# Designing a minibinder against a bacterial HIT domain-containing protein

The target is a bacterial HIT domain-containing protein: MTTIFGKIIKRELPADIVYEDDHIIAIKDIAPLAPVHILIMPKKEIKNIQSVKPEDLPLLQEIFAVAQKLAEEHDVEESYRLLTNNGTEAGQTIFHLHFHLIGGERLGPMA

The starting binder: SLGLTPAEEAELRRQIKQAYAVAKDMFEELREKLRENPGDAEAIIEEFLNDYEYLLKALDHVFRKFEEIARANQ

Co-folded model of the target and the binder:
């Protein structure tokens, strides 16, 4: 079953895309928790971080580079949170691997 | 008309049609997955509800965006 992020990647649902290359896409969160809230994900269907296999580790490298680039472009390079939730109990609701880039104001506690 | 130009109305209509098509696909996929995996129904439904909730928020976001455009047009 394709997730809602899978449908966005296929352009079946609109999104505010702020970065895209052959392997990675980043979109603005539609219910942002801070002035900057961007979702960065591989186009490949990977369920979550625990599902990443050794052959897919280069995608994580690309995601971190994109996170740095977007942080600079949105003026949060000095202070941001980069996180991914693994599993329902940790708050994962959409089961397509994605990282939250959050910043632009003082952020609350970790948990 | 919500104070939108014809081009803006057409784009709004297009985005609503996209969301409708996604909703149809989601329900067909749900039926298929439940049929193929009857022992996993609770997890399958929960994942569907999370995706559906995102779809509703995306529609809310589309409407808010076009309301802002309409206000700017005055």
């Amino acid at each position: 079953m394709t997730t809602i992020f899978g449908k966005i990647i296929k352009r079946e649902l609109p999104a505010d895309i702020v970065y895209e290359d052959d392997h990675i896409i980043a979109i603005k969160d539609i219910a942002p928790l801070a002035p900057v809230h961007i979702l960065i994900m591989p186009k490949k269907e990977i369920k979550n971080i625990q599902s990443v296999k050794p052959e897919d580790l280069p995608l994580l490298q690309e995601i971190f580079a994109v996170a740095q680039k977007l942080a600079e472009e949105h003026d949060v390079e000095e202070s941001y949170r980069l996180l991914t939730n693994n599993g329902t109990e940790a708050g994962q609701t959409i089961f397509h691997l994605h990282f939250h880039l959050i910043g632009g104001e003082r952020l609350g506690p970790m948990a | 008309s919500l104070g939108l130009t014809p081009a803006e109305e057409a784009e709004l209509r297009r985005q609503i049609k996209q969301a409708y098509a996604v909703a149809k696909d989601m329900f067909e996929e749900l039926r298929e997955k439940l049929r193929e995996n009857p022992g996993d129904a609770e997890a399958i439904i929960e994942e569907f509800l999370n995706d559906y909730e995102y779809l509703l928020k995306a529609l809310d976001h589309v409407f808010r965006k076009f309301e802002e455009i309409a206000r700017a047009n005055q």

All structures and binding outcomes here are computed predictions, and none has been measured.

## 1. Positions 29, 33, 47 and 50

Change the binder's glutamate 29 to histidine, lysine 33 to threonine, glutamate 47 to leucine and asparagine 50 to glutamate: which binds more strongly, this mutant or its parent, the starting design? The parent, by far, in the prediction.

In the parent, Glu29 and Lys33 rest against target Met1, Glu29 forms a salt bridge with target Lys7, Glu47 meets target Phe95, and Asn50 hydrogen-bonds to the target's Thr93 backbone. The mutant cannot be placed reliably, and no single mutation can be blamed.

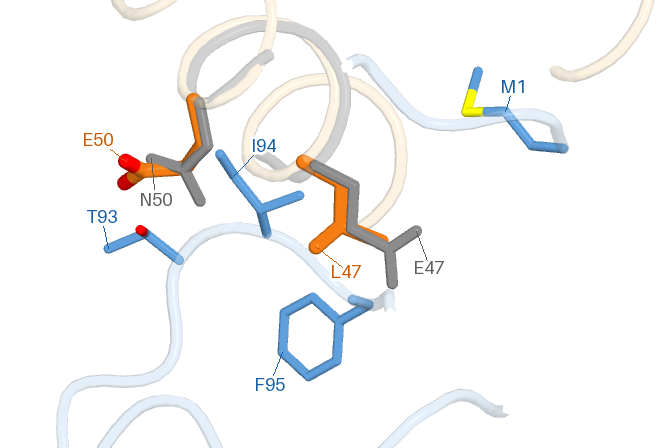
Asparagine 50 to glutamate and glutamate 47 to leucine, with old side chains gray, new ones orange, and target Met1, Thr93, Ile94 and Phe95 blue. These views use one predicted model apiece and draw its polar contacts as dashes; a bond that most other predictions lack is treated as absent in the text.

## 2. Positions 25 and 51

Does changing aspartate 25 to glycine and aspartate 51 to threonine make a better binder? No, it is predicted to be far worse.

Asp25 sits near the like charge of target Glu12, and Asp51 touches target Ile4. Removing repulsion sounds helpful, but glycine and threonine both suit helices poorly, which may explain why no dependable binding mode emerges.

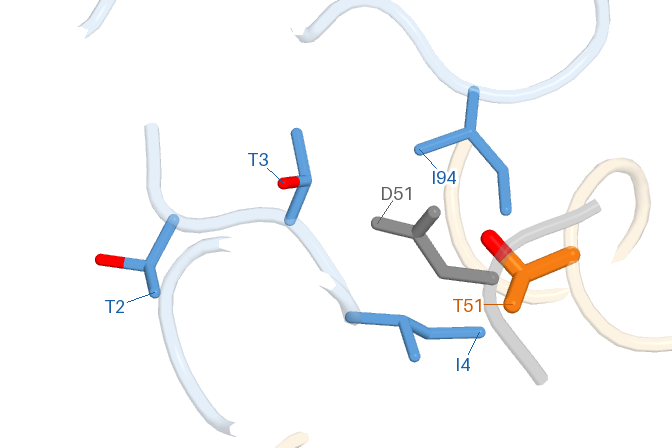
Aspartate 51 to threonine, with target Thr3, Ile4 and Ile94.

## 3. Positions 18 and 51

Do glutamine 18 to arginine and aspartate 51 to glutamate improve or worsen binding? They worsen predicted binding.

The longer Glu51 reaches target Thr3, Ile94 and the Ile4 backbone. Arg18, however, only grazes the target, whereas Gln18 bonds to its Arg11 backbone and lies against its Pro14. The links to target Lys7 and Thr93 from binder Glu29 and Asn50 also break.

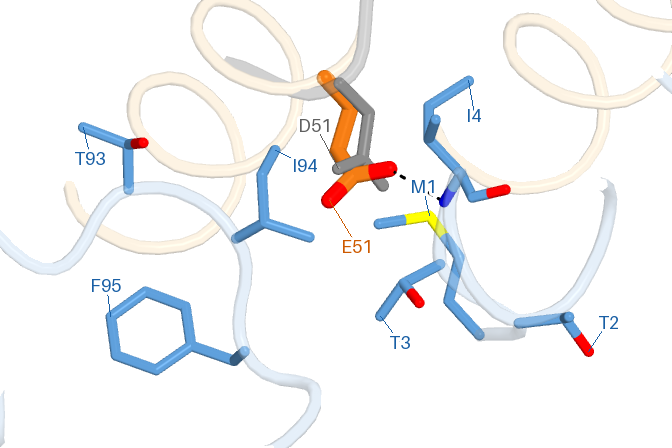
Aspartate 51 to glutamate, with target Thr3, Ile4 and Ile94.

## 4. Positions 17, 18, 50 and 51

How should we rank lysine 17 to arginine, glutamine 18 to methionine, asparagine 50 to glycine and aspartate 51 to glutamate? About level with the parent in predicted binding, so the parent stays.

Met18 spreads over target Glu12, Leu13 and Pro14, and Glu51 again reaches further. These gains may offset the hydrogen bonds lost with Gln18 and Asn50. Position 17 has no lasting contact either way.

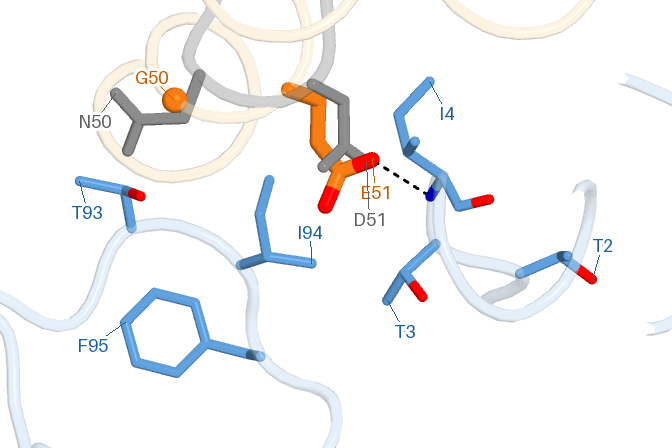
Aspartate 51 to glutamate and asparagine 50 to glycine, with target Ile4, Thr93 and Ile94.

## 5. Positions 22, 29, 50 and 58

Take valine 22 to leucine, glutamate 29 to aspartate, asparagine 50 to glutamate and alanine 58 to glycine: which binds more strongly, mutant or parent? The parent, by a wide computed margin.

Val22 fits against target Lys7, Glu12 and Leu13. Leucine might crowd that spot, and the shorter Asp29 might miss target Lys7, but the mutant's placement is too uncertain to tell.

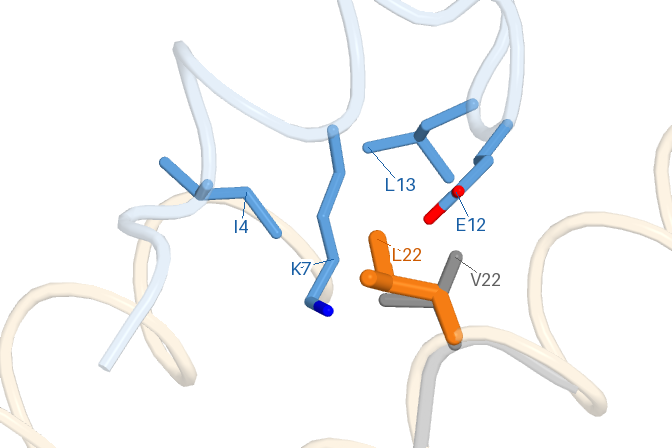
Valine 22 to leucine, overlaid on the parent's pose, with target Lys7, Glu12 and Leu13.

## 6. Positions 25 and 51

Do aspartate 25 to alanine and aspartate 51 to arginine make a better binder? No, the prediction is much worse.

No reliable complex appears. Alanine suits helices, so suspicion falls on the long, positive arginine beside target Ile4, although neither mutation is tested alone.

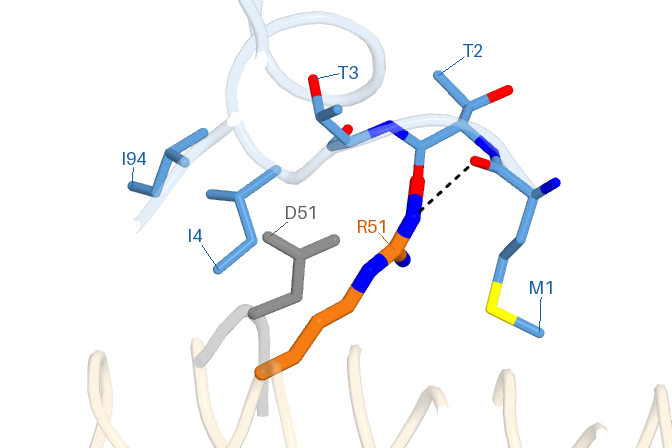
Aspartate 51 to arginine, with target Thr3, Ile4 and Ile94.

## 7. Positions 29 and 50

Can you tell whether glutamate 29 to tryptophan with asparagine 50 to threonine helps or hurts? It hurts predicted binding badly.

Tryptophan cannot form Glu29's salt bridge with target Lys7, and threonine may not reproduce Asn50's bond to target Thr93. The model offers no trustworthy arrangement to check.

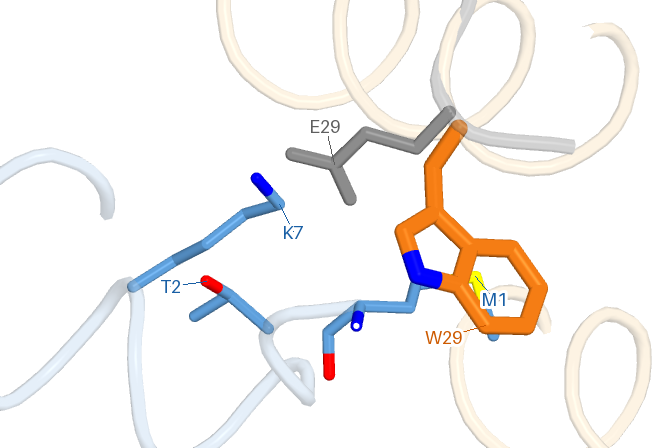
Glutamate 29 to tryptophan, overlaid on the parent's pose, with target Met1, Thr2 and Lys7.

## 8. Positions 15 and 57

Where does glutamine 15 to tryptophan with lysine 57 to isoleucine rank? Below the parent in modelled binding.

Trp15 keeps target Pro14 and adds Leu13, while Ile57 settles against target Ile30. The extra hydrophobic contact does not explain the decline; losing binder Gln18's hydrogen bond to target Arg11 might.

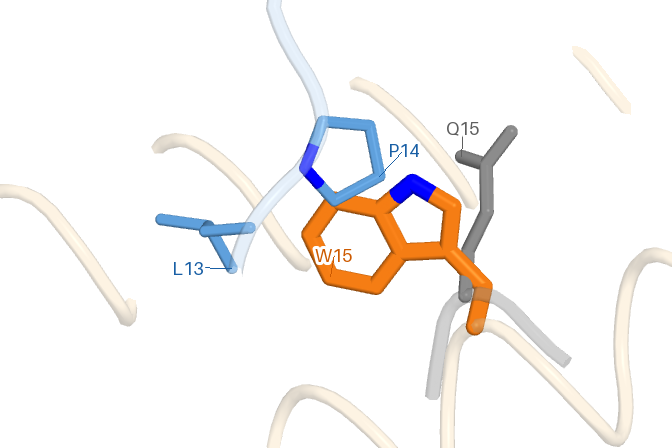
Glutamine 15 to tryptophan, with target Leu13 and Pro14.

## 9. Positions 18 and 50

Set glutamine 18 to leucine and asparagine 50 to glutamine against the parent: which binds more strongly? The parent is predicted to be far stronger.

Both original amides hydrogen-bond to the target backbone, at Arg11 and Thr93. Yet mutant 4 tolerates losing both bonds, so the shapes of the replacements may matter more. Their contacts cannot be predicted reliably.

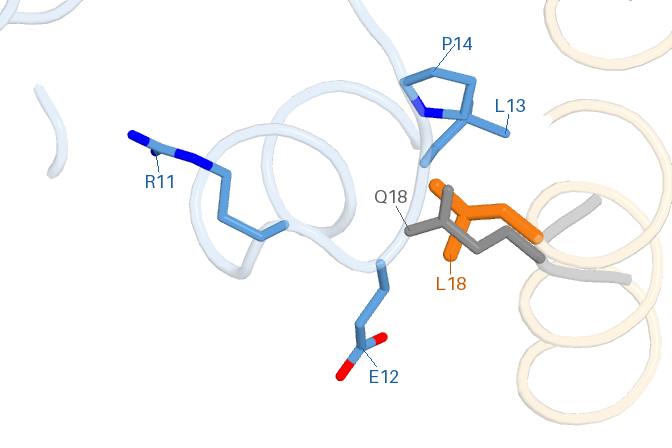
Glutamine 18 to leucine, with target Arg11, Glu12, Leu13 and Pro14.

## 10. Positions 26 and 50

Do methionine 26 to leucine and asparagine 50 to glycine make a better binder? Yes, in the prediction, and this mutant becomes the parent.

Leu26, like methionine, only brushes target Ile4 and Lys7, and Gly50 gives up the bond to target Thr93. The gains lie elsewhere: binder Asp25 pairs with target Lys7, binder Glu47 with target Lys47, and binder Glu46 meets target Thr88. Perhaps glycine lets the second helix sit closer, but the two mutations cannot be separated.

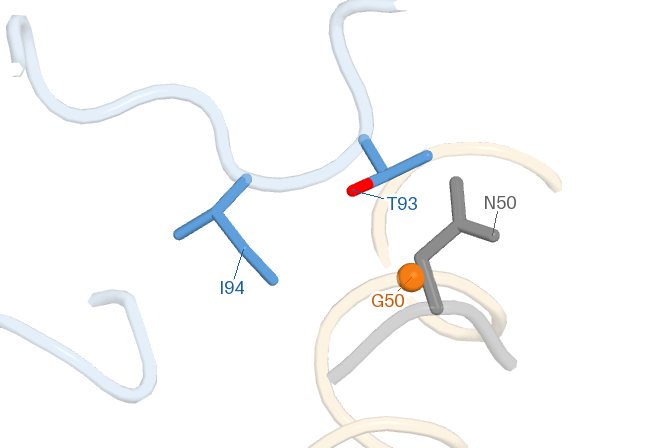
Asparagine 50 to glycine, with target Thr93 and Ile94.

## 11. Positions 26, 46, 47 and 54

Do leucine 26 to tyrosine, glutamate 46 to serine, glutamate 47 to tryptophan and tyrosine 54 to isoleucine improve or worsen binding? They greatly worsen the prediction.

Tyr54 covers a hydrophobic patch of target Ile4, Phe5, Ile8 and Ile30, which isoleucine probably cannot span. Tryptophan also removes the charge that pairs with target Lys47. The mutant finds no convincing fit.

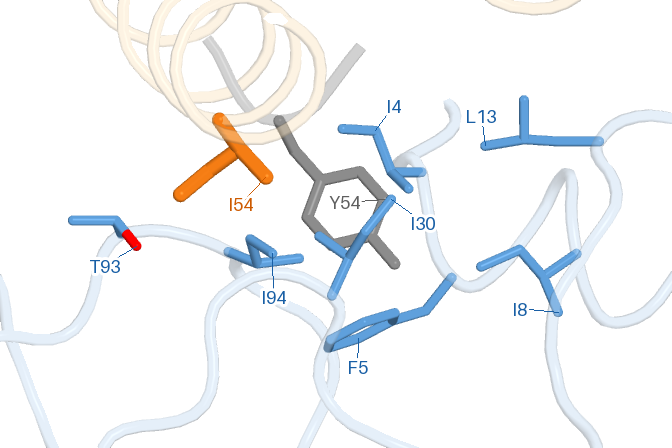
Tyrosine 54 to isoleucine, with target Ile4, Phe5, Ile8 and Ile30.

## 12. Positions 22 and 50

How should valine 22 to serine with glycine 50 to serine rank? Far below the parent in computed binding.

Ser22 still touches target Lys7 and Leu13, but offers less nonpolar surface. Ser50 restores the bond to the target's Thr93 backbone, yet binder Glu29 and Glu47 lose their salt bridges and Glu46 leaves target Thr88. That hydrogen bond seems poor compensation.

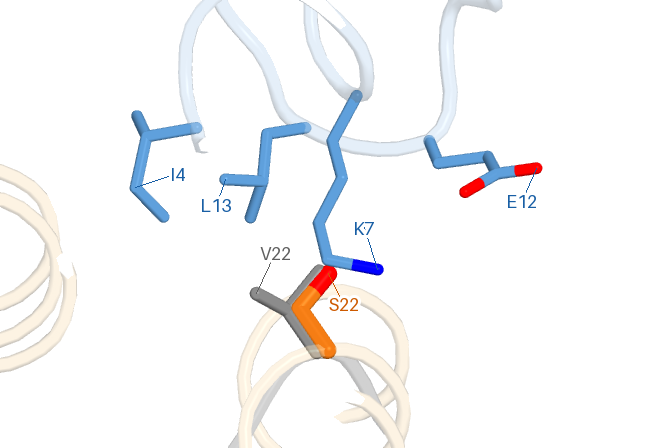
Valine 22 to serine, with target Lys7 and Leu13.

## 13. Positions 29 and 33

With glutamate 29 to phenylalanine and lysine 33 to phenylalanine, which binds more strongly, mutant or parent? The prediction heavily favors the parent.

Both original residues touch target Met1, a plausible partner for aromatic rings. But the salt bridge to target Lys7 becomes impossible, and the target's chain end may offer the rings little shelter. No clear binding mode results.

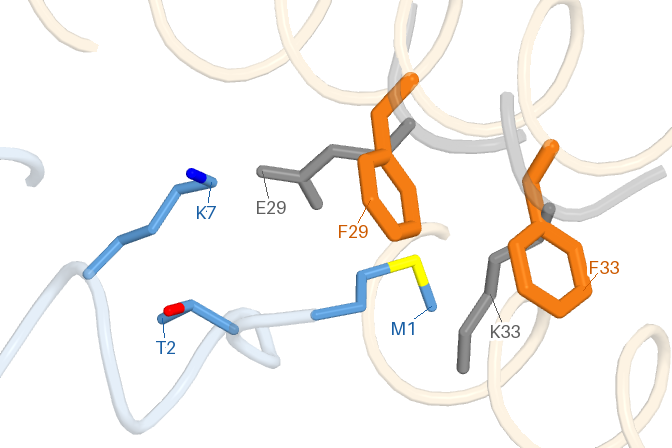
Glutamate 29 and lysine 33 to phenylalanine, overlaid on the parent's pose, with target Met1, Thr2 and Lys7.

## 14. Position 51

Does aspartate 51 to serine alone make a better binder? No, a far worse one is predicted.

In this parent, Asp51 lies against target Thr3 and Ile4 and hydrogen-bonds to the Ile4 backbone. Serine hardly reaches that isoleucine, and the salt bridge to target Lys47 goes too. This isolated mutation suggests that position 51 needs enough reach to bond to the backbone.

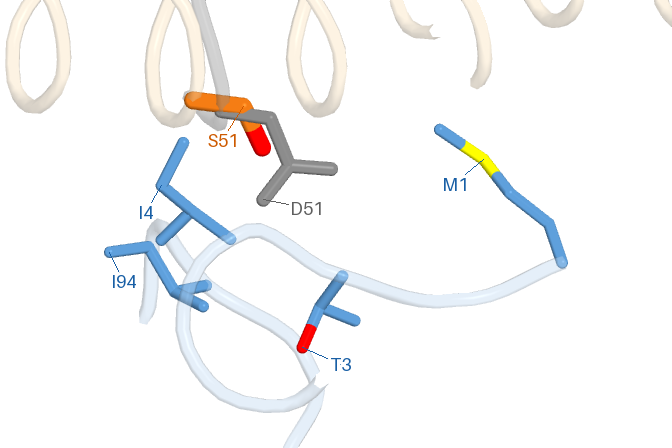
Aspartate 51 to serine, with target Thr3, Ile4 and Ile94.

## 15. Position 58

Can you tell whether alanine 58 to leucine improves or worsens binding? It improves predicted binding, and is carried forward.

Alanine scarcely reaches target Leu13 and Ile30. Leucine nestles against both and against target Pro14, apparently filling a hydrophobic gap.

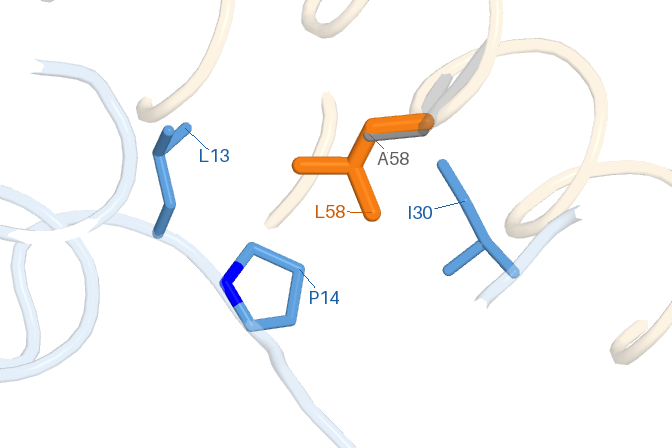
Alanine 58 to leucine, with target Leu13, Pro14 and Ile30.

## 16. Positions 15, 22, 51 and 58

Where would you rank glutamine 15 to arginine, valine 22 to isoleucine, aspartate 51 to glutamate and leucine 58 to glycine? Far below the parent in predicted binding.

Gly58 surrenders leucine's hydrophobic contacts, Arg15 leaves target Pro14, Ile22 trades target Lys7 and Glu12 for Ile4, and the binder shifts. Glu51 keeps the bond to target Ile4, so that bond alone appears insufficient.

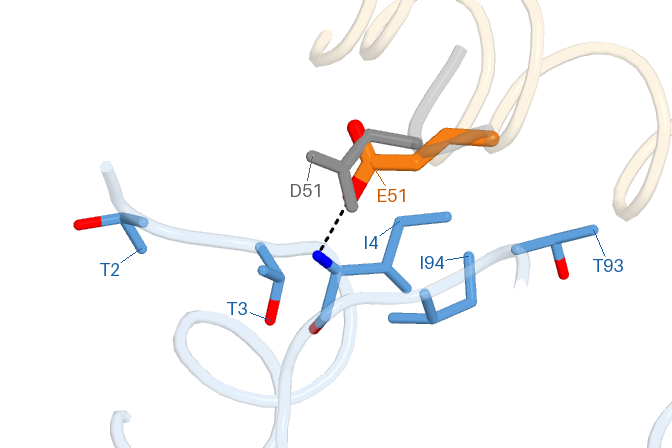
Aspartate 51 to glutamate, with target Ile4 and Ile94.

## 17. Positions 18, 19, 46 and 51

Take glutamine 18 to methionine, alanine 19 to valine, glutamate 46 to arginine and aspartate 51 to asparagine: which binds more strongly, mutant or parent? The mutant is predicted to be stronger, and becomes the parent.

Met18 exchanges backbone hydrogen bonds for packing across target Glu12, Leu13 and Pro14. Arg46 leans on target Thr88, Asn51 preserves aspartate's contacts, and Val19 remains marginal. Binder Glu29 swaps its salt bridge for hydrogen bonds to target Thr2, and binder Phe48 meets target Met1. No one mutation can claim the gain.

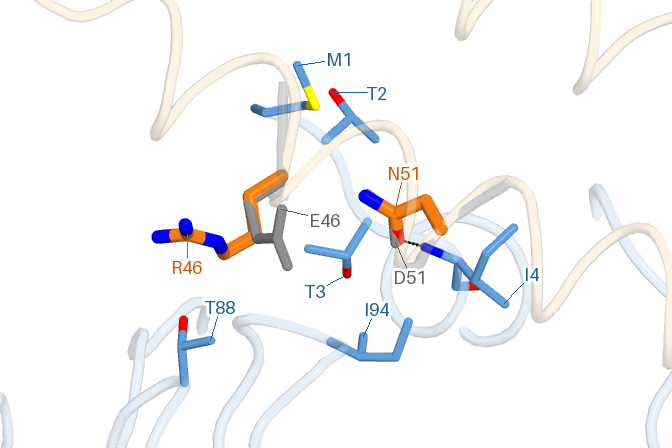
Aspartate 51 to asparagine and glutamate 46 to arginine, with target Thr3, Ile4 and Thr88.

## 18. Position 21

Does alanine 21 to asparagine make a better binder? No, predicted binding is about the same.

Neither side chain makes sustained contact with the target, which fits the neutral result. Alanine stays.

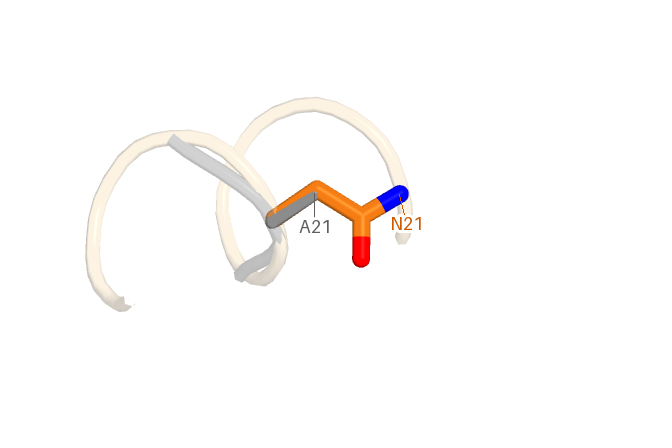
Alanine 21 to asparagine, with no target residue near enough to draw.

## 19. Positions 25, 29, 48 and 51

Do aspartate 25 to leucine, glutamate 29 to arginine, phenylalanine 48 to tyrosine and asparagine 51 to phenylalanine improve or worsen binding? They sharply worsen the prediction.

Leu25 cannot form a salt bridge with target Lys7, Phe51 cannot hydrogen-bond to target Ile4, and Arg29 reverses the charge beside target Thr2. These losses may explain why the mutant has no credible placement.

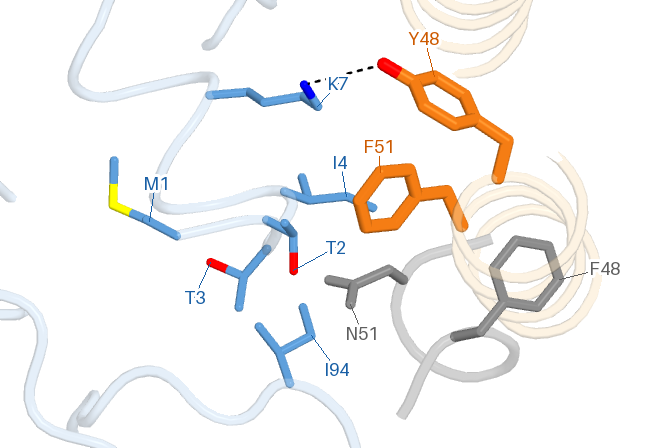
Asparagine 51 to phenylalanine and phenylalanine 48 to tyrosine, with target Met1, Thr3 and Ile4.

## What does this target want?

The best design is mutant 17, which also inherits Leu26, Gly50 and Leu58. It has a confidently modelled interface and is predicted to bind far better than the start.

Its sequence: SLGLTPAEEAELRRQIKMVYAVAKDLFEELREKLRENPGDAEAIIREFLGNYEYLLKLLDHVFRKFEEIARANQ

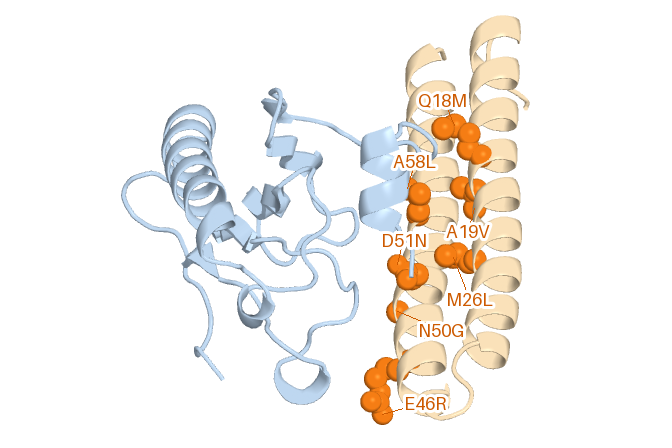
The final complex, with the target pale blue, the binder pale orange and side chains that differ from the start as orange spheres.

The predictions favor hydrophobic coverage of target Ile4, Phe5, Ile8, Leu13, Pro14 and Ile30, supplied by binder Met18, Val22, Tyr54, Leu55 and Leu58. Of these, only Leu58 has its benefit shown in isolation.

Around that core, they favor well-placed polar groups on the binder: asparagine or aspartate at 51 for the target's Ile4 backbone, glutamate at 29 for its Thr2 or Lys7, and aspartate at 25 for its Lys7. Glycine at 50 and arginine at 46 accompany gains, though only alongside other mutations.

They disfavor serine at 51 and, on the weaker evidence of combined mutations, bulky residues there, aromatics at 29, loss of the acid at 25, and smaller or more polar side chains at 22, 54 or 58. An added contact is worth judging by what it displaces across the rest of the interface.